Nanobody variants against archaeal ribonuclease P protein component 2

A phenylalanine at the end of a helix is the most distinctive residue of this site on archaeal ribonuclease P protein component 2, a subunit of the enzyme that trims precursor tRNAs. Beside it lie another helix and a loop carrying an aspartate. All structures and binding outcomes here are computed predictions, and none comes from an assay.

Target sequence: MADKKKSLKPIPPTLRGKKRYVKFEFISDQALKEESVKKAIWSVFRGVFGEKGIAEQKLWVVKWNSVKNQGILRCSHNEEENVKTGLLFLDNVDKQEIIPLILKVSGSLKKLKEN

Starting nanobody: EVQLVESGGGLVQPGGSLRLSCAASGRTFSDFIMAWYRQAPGKGRELVAGINIRGTTLYADSVKGRFTISRDNAKNTLYLQMNSLRPEDTAVYYCAAFVARHRGSSLLDTDRVDYWGQGTLVTVSS

In silico complex, binder last:
């Protein structure tokens, strides 16, 4: 079997797979369950981008802290504005009213976790 | 009961502009998340743009920078300003409304739209 069908000159790592991490908070009177937060985020992004678009964005919920109602999303570096807009669009999670905030954006997950 | 009536469609040349309007009646417009969808021949409905109850907007990638969604809650009217139109924008455009607190989620699943308009045709052709 041929297992190498890529170009003769592979793309440099710094051009391939660049990521962005978006730290965010949902202001609410209730601690929000991680499953509910994921469902809300996926429903918005599925509607906007479709199943194919979500795969291309490489969108991933890296972390959710239900004590602070804060989380970190990972996406492709060129989708940062779309991800921020989708998060800010949310009004509710599991019928709980929320106010979304973008706290920080970084190419480094380590920098977001230090704060 | 809510009724949504679109207007402003028509025939326009590539590069031209149109402004669509959607008048809402029956309930307080400010309670709705509003969106524009479009359906080209032989394709499913796709989201064009959305605007939530706080005025936050989002756009499909294919229209970013060219289309602007806005709302006027005092007039119960949703707008779509379409600039730099392309033949690929040819479609029937639909106004959609979601009652946010009834769904517990954001708009964007067509099965979850609470109210649809009847549509207005936009044709972009030279």
């Amino acid at each position: 079997m041929a297992d190498k069908k890529k170009s003769l000159k592979p793309i440099p790592p710094t051009l391939r797979g660049k990521k962005r991490y978006v730290k965010f908070e949902f202001i609410s009177d209730q601690a929000l369950k991680e499953e509910s937060v994921k469902k809300a985020i996926w429903s918005v992004f599925r509607g906007v981008f479709g199943e194919k678009g979500i795969a291309e964005q490489k969108l991933w919920v890296v972390k959710w802290n239900s004590v602070k109602n804060q989380g970190i999303l990972r996406c492709s570096h060129n989708e940062e504005e779309n991800v921020k807009t989708g998060l800010l669009f949310l009004d509710n999670v599991d019928k709980q009213e929320i106010i979304p905030l973008i706290l920080k954006v970084s190419g480094s997950l380590k920098k977001l976790k230090e704060n | 009961e809510v009724q949504l009536v679109e207007s402003g469609g028509g025939l326009v040349q590539p590069g031209g502009s149109l402004r669509l309007s959607c008048a809402a009646s029956g309930r307080t417009f400010s309670d709705f998340i509003m969106a524009w969808y479009r359906q080209a021949p032989g394709k499913g409905r796709e989201l064009v743009a959305g605007i939530n109850i706080r005025g936050t907007t989002l756009y499909a990638d294919s229209v970013k920078g060219r289309f602007t969604i806005s709302r006027d809650n005092a007039k119960n009217t949703l707008y779509l300003q379409m600039n730099s139109l392309r033949p690929e924008d040819t479609a029937v455009y639909y106004c959609a409304a979601f009652v946010a607190r009834h769904r517990g989620s954001s708009l964007l699943d067509t099965d979850r739209v609470d109210y649809w308009g009847q549509g207005t045709l936009v044709t972009v052709s030279s």

Numbering runs sequentially along each chain and follows no antibody scheme. The phenylalanine is target F89, and the starting binder surrounds it with I33 from CDR1, N52 and L58 from CDR2, and L107 from CDR3. The aspartate, target D91, meets binder N52, I53 and R54, forming a salt bridge with the arginine. Every replacement is in the binder, and each variant is built on and compared with the current lead, initially the starting nanobody.

N52Q, in CDR2, ranks far worse. The asparagine lies against target F89 and D91, hydrogen bonding to D91 and to the F89 backbone. Glutamine offers the same amide one methylene farther out, yet the variant has no reliable binding pose. The likely reason is that this spot needs its polar group at just the reach of asparagine.

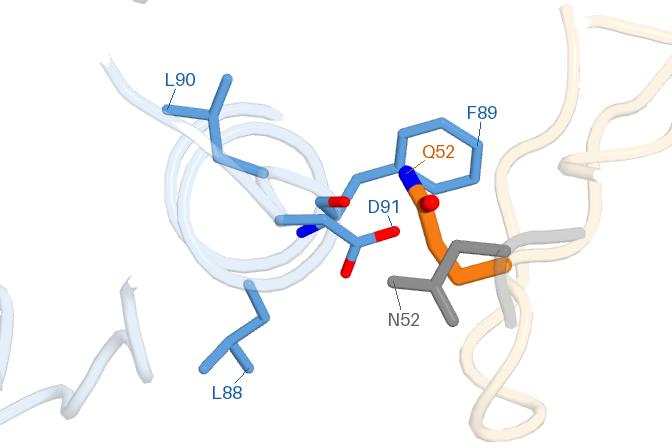
N52Q laid onto the earlier design's pose near target L88, F89, L90 and D91, with the old side chain gray, the new one orange and target residues blue. Throughout, dashed lines are the polar contacts of just the one model drawn; the discussion ignores those that don't recur across predictions.

With G104H+S105Y+S106M, in CDR3, the modelled interface improves. The original residues only graze the target, whereas Y105 rests against target V44, F89, L90 and D91 and hydrogen bonds to D91 and N92. H104 makes no lasting contact and M106 just brushes target G47. Elsewhere, binder L107 gains a main-chain hydrogen bond with target G47, binder T56 bonds to the target L88 backbone, and binder L108 reaches target F49. A ring filling space that serine leaves empty is the plausible cause, though the replacements arrive together. This variant becomes the current lead.

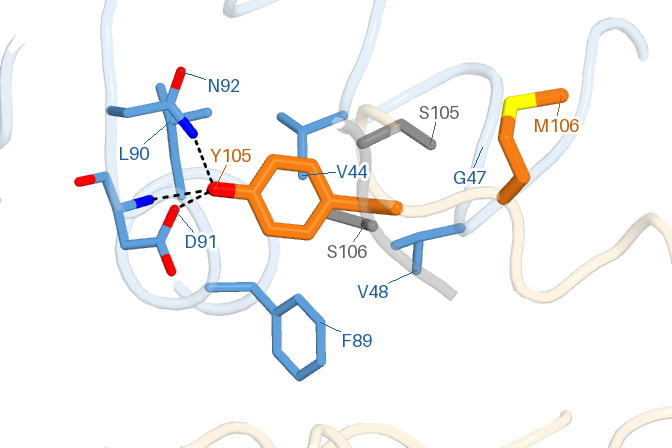
S105Y and S106M, with the old binder laid onto the new pose, near target V44, G47, F89, L90, D91 and N92.

Predicted affinity for I51M+N52K, in CDR2, falls sharply. In the lead, I51 hardly reaches target F89, while N52 sits against it and bonds to its backbone. The variant cannot be placed with confidence. Neither replacement can be blamed alone, but lysine is long and cannot accept a hydrogen bond, so the result fits the idea that position 52 has little room for change.

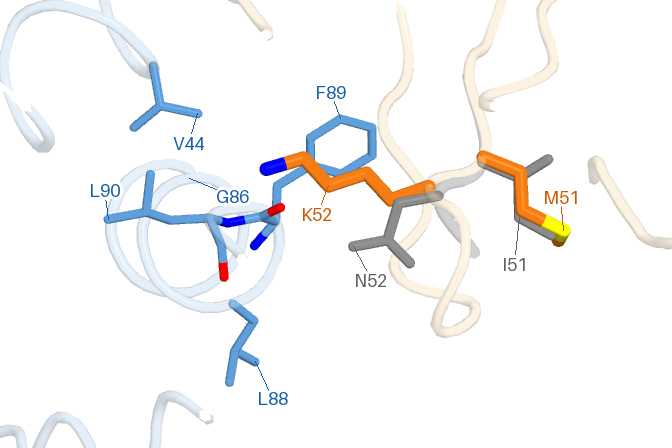
I51M+N52K laid onto the earlier design's pose near target V44, G86, L88, F89 and L90.

T56W, also in CDR2, ranks far below the lead. Threonine fits against target L88 and F89 and hydrogen bonds to the L88 backbone. With tryptophan no convincing pose emerges, probably because the indole is too bulky for a place where the two proteins come so close.

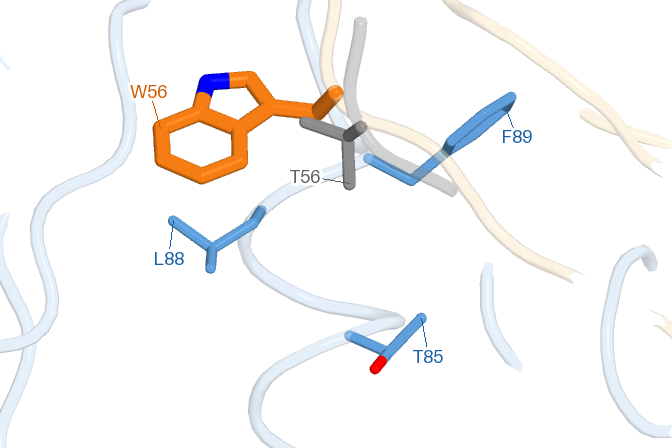
T56W beside target T85, L88 and F89.

H102W, in CDR3, raises predicted affinity and is carried forward. Neither histidine nor tryptophan holds a steady contact with the target in this comparison, so the contacts do not explain the gain.

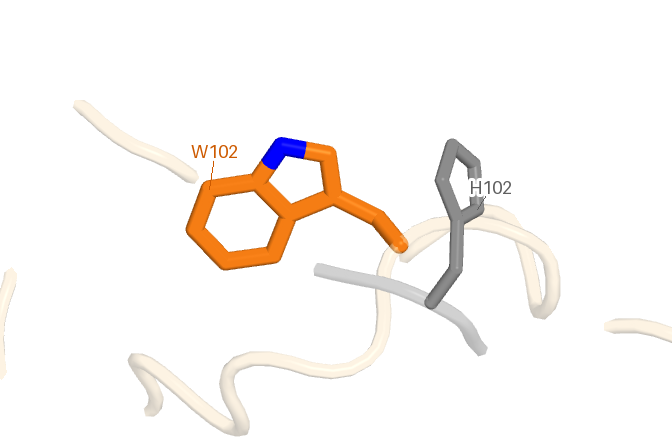
H102W, with no target residue near enough to draw.

M106S, which restores the starting serine in CDR3, ranks better and joins the lead. Both side chains only skim target G47, and the differences appear elsewhere. Binder R101 gains a salt bridge with target D91 and binder H104 a hydrogen bond to target S43, while binder Y105 gives up its packing against target V44 and L90 and its bond to the D91 backbone. The smaller residue may let the loop settle differently. At least in this background, the methionine is a cost, even though it arrived in a favorable combination.

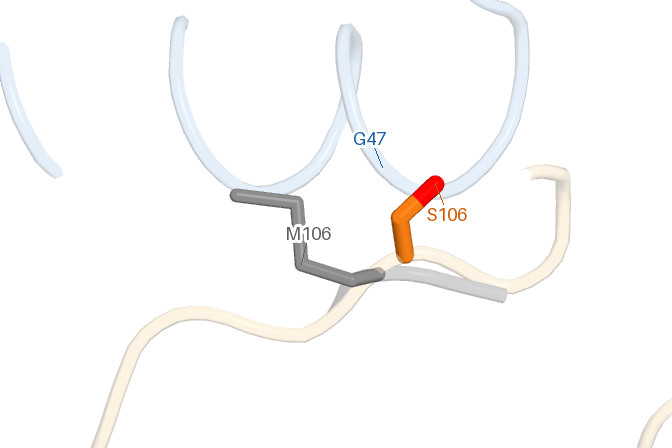
M106S next to target G47.

R112S, late in CDR3, leaves the ranking essentially unchanged and is not kept. Neither residue engages the target consistently, which fits a neutral result. Binder R54 also loses its packing against target D91 and its bonds to the L88 and L90 backbones, suggesting that these contacts count for less than their appearance implies.

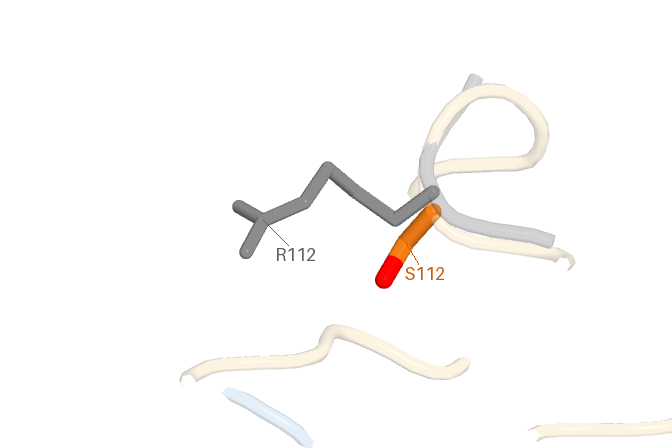
R112S, with no target residue within drawing range.

With L107G, in CDR3, the modelled interface deteriorates severely. Leucine lies against target F89 while its backbone hydrogen bonds to that of target G47. Glycine makes only glancing contact with target S43 and V44, and the binder adopts a different pose. Glycine could in principle form the same backbone bond, so the side chain probably both covers hydrophobic surface and holds the main chain in position.

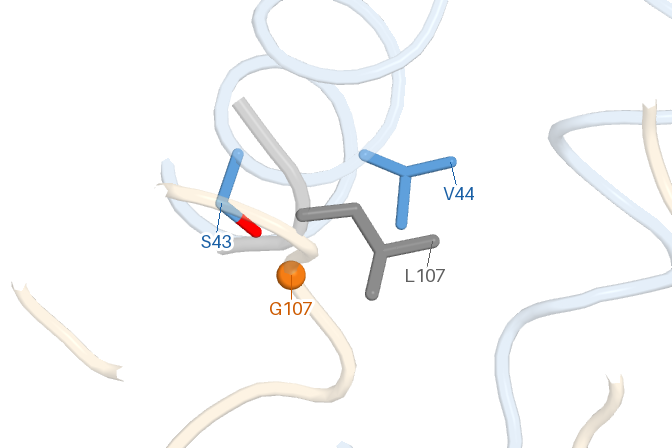
L107G, with the old binder laid onto the new pose, near target S43 and V44.

Y105N, in the same loop, brings a large fall in predicted affinity. The tyrosine ring presses against target F89, whereas asparagine scarcely reaches target S43, and binder H104 loses its hydrogen bond to that serine. A small polar amide appears to be a poor substitute for a ring on this hydrophobic patch.

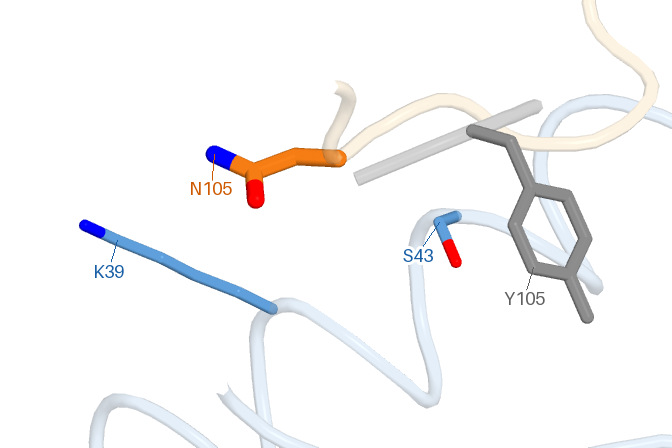
Y105N, with the old binder laid onto the new pose, near target K39 and S43.

I51L, in CDR2, ranks worse. Either isomer makes only marginal contact with target F89, and binder Y105 actually regains contacts with target V44, L90 and the D91 backbone. The contacts therefore do not account for the loss. The beta branch of isoleucine may help support the shape of CDR2.

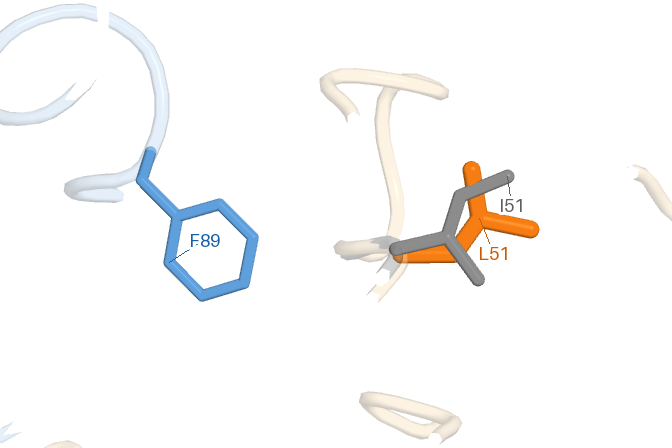
I51L near target F89.

G50F+L107V, spanning CDR2 and CDR3, makes the modelled interface deteriorate greatly. In the lead, binder G50 is at the fringe of target F89, and binder L107 contacts both that ring and the target G47 backbone. The variant has no dependable pose. A phenyl ring may crowd the interface, or valine may be too short to stand in for leucine, and the pair does not separate these possibilities.

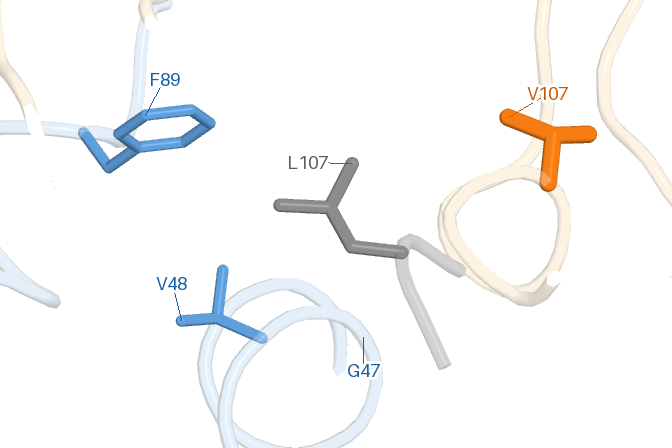
L107V laid onto the earlier design's pose near target G47, V48 and F89.

T56D, in CDR2, ranks about level with the lead, which keeps its threonine. Aspartate still rests on target L88 but loses the backbone bond and the F89 contact. Its neighbors trade contacts too: binder I33 no longer packs against target F89 and binder N52 loses its bond to that backbone, while binder Y105 gains one and binder L58 reaches target T85. Taken with T56W, this suggests that modest size matters more at position 56 than the hydroxyl does.

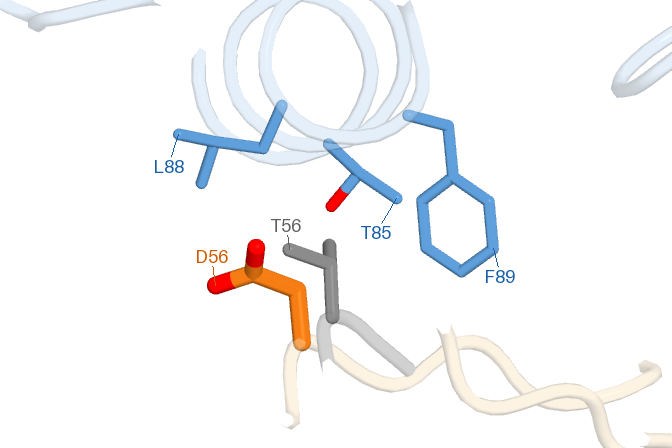
T56D beside target T85, L88 and F89.

R101D, in CDR3, lowers predicted affinity. Arginine lies along target D91 and forms a salt bridge with it, whereas aspartate merely grazes target N92. Binder W102, which by now leans on target K95, loses that contact, and the bond from binder H104 to target S43 goes too. Binder Y105 recovers its contacts with target V44, L90 and D91, without making up the difference. The simplest reading is that a positive charge suits the neighborhood of target D91 better than a negative one.

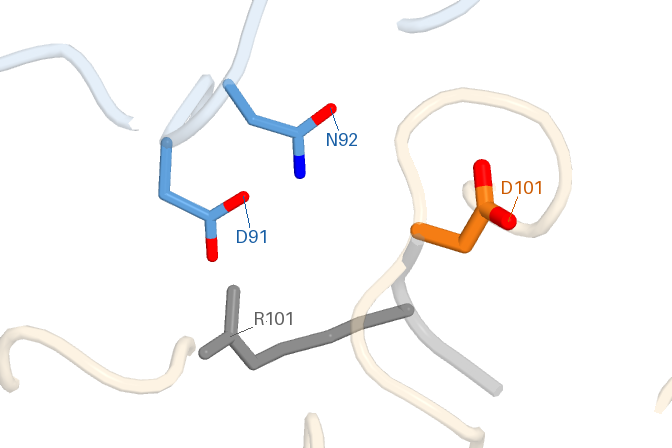
R101D near target D91 and N92.

R54V+W102N+L108V, across CDR2 and CDR3, ranks worse. R54 hydrogen bonds to the backbones of target L88 and L90 and lies against D91 and P100, while V54 has no stable contact. W102 covers target N92 and K95, which N102 only brushes. At binder position 108, packing shifts from target V48 and F49 to target F49 and G50. Binder I33, N52 and T56 also lose contacts with target L88 or F89. Every replacement shrinks a side chain, so lost coverage is a reasonable explanation, but the individual shares are unknown.

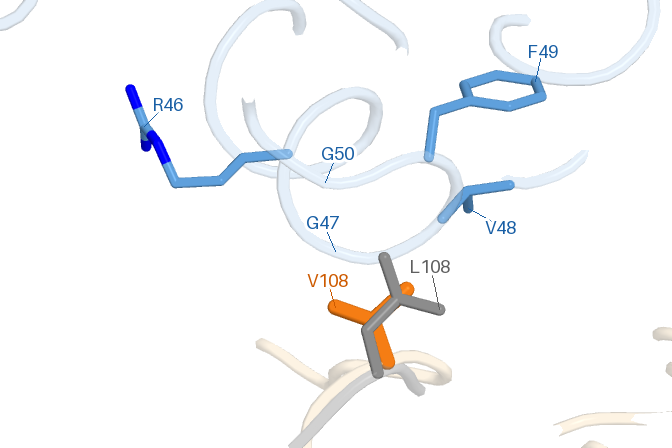
L108V beside target R46, G47, V48, F49 and G50.

With R54Y+L58I, both in CDR2, predicted affinity rises, and the pair enters the lead. Y54 gives up arginine's bonds to target L88 and L90 but keeps D91 and P100, adds packing against I99 and hydrogen bonds to the I98 backbone. I58 touches target V48 and F89 just as leucine does, while binder L108 loses V48. A rigid ring extending the interface toward the target strand is an appealing explanation, although a contribution from isoleucine cannot be excluded.

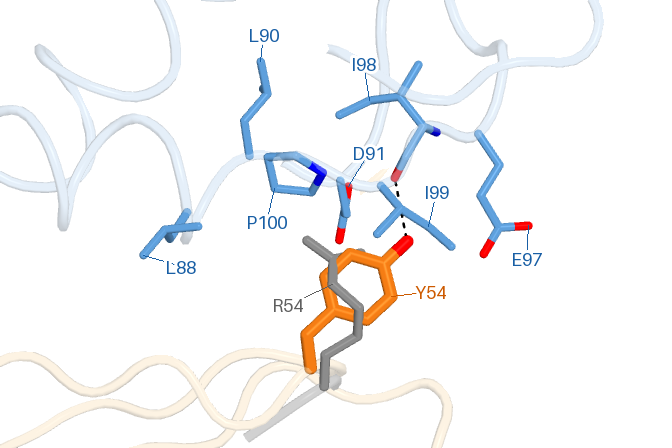
R54Y among target L88, L90, D91, I98, I99 and P100.

Y105W, in CDR3, improves the modelled interface and is kept. In the lead, tyrosine packs only against target F89, whereas tryptophan spans V44, G47, V48 and F89. Binder L107 gains contact with target V48, and binder W102 loses one with target E97. The larger indole seems to bridge the two helices, helped by the absence of a side chain on target G47. This agrees with the poor showing of asparagine here.

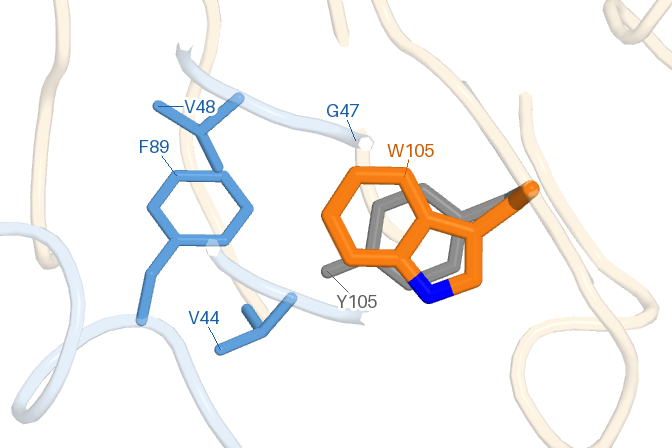
Y105W against target V44, G47, V48 and F89.

That variant is the best overall. It carries R54Y+L58I+H102W+G104H+S105W relative to the start, ranks far better than the start, and has a confidently predicted interface.

Final nanobody: EVQLVESGGGLVQPGGSLRLSCAASGRTFSDFIMAWYRQAPGKGRELVAGINIYGTTIYADSVKGRFTISRDNAKNTLYLQMNSLRPEDTAVYYCAAFVARWRHWSLLDTDRVDYWGQGTLVTVSS

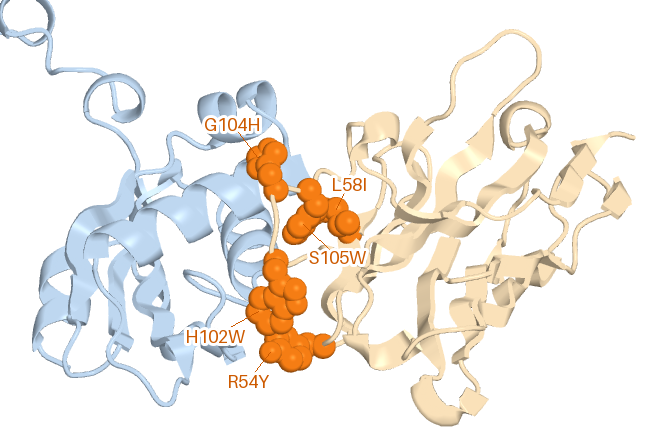
The whole final complex, with the target pale blue, the binder pale orange and the side chains that differ from the start as orange spheres.

The predictions favor a binder that covers target F89 and the adjoining V44, G47, V48 and F49 surface with hydrophobic side chains. On the binder, that means a large aromatic at 105, with tryptophan the best tried, and leucine at 107, whose backbone pairs with target G47. Binder I33, I58 and L108 complete the cover. Along the backbone of target L88 and F89, the predictions favor asparagine at binder position 52 and a compact residue at 56, supported by isoleucine at 51.

Around target D91 they favor arginine at binder position 101 for the salt bridge, tryptophan at 102, which ends up against target N92 and K95, and tyrosine at 54 reaching target I98 through P100, though that tyrosine is tested only alongside I58. Serine is preferred to methionine at binder position 106, and 112 accepts arginine or serine. The things to avoid, by these predictions, are longer side chains at 52, bulk at 56, a negative charge at 101, and loss of the ring at 105 or the leucine at 107.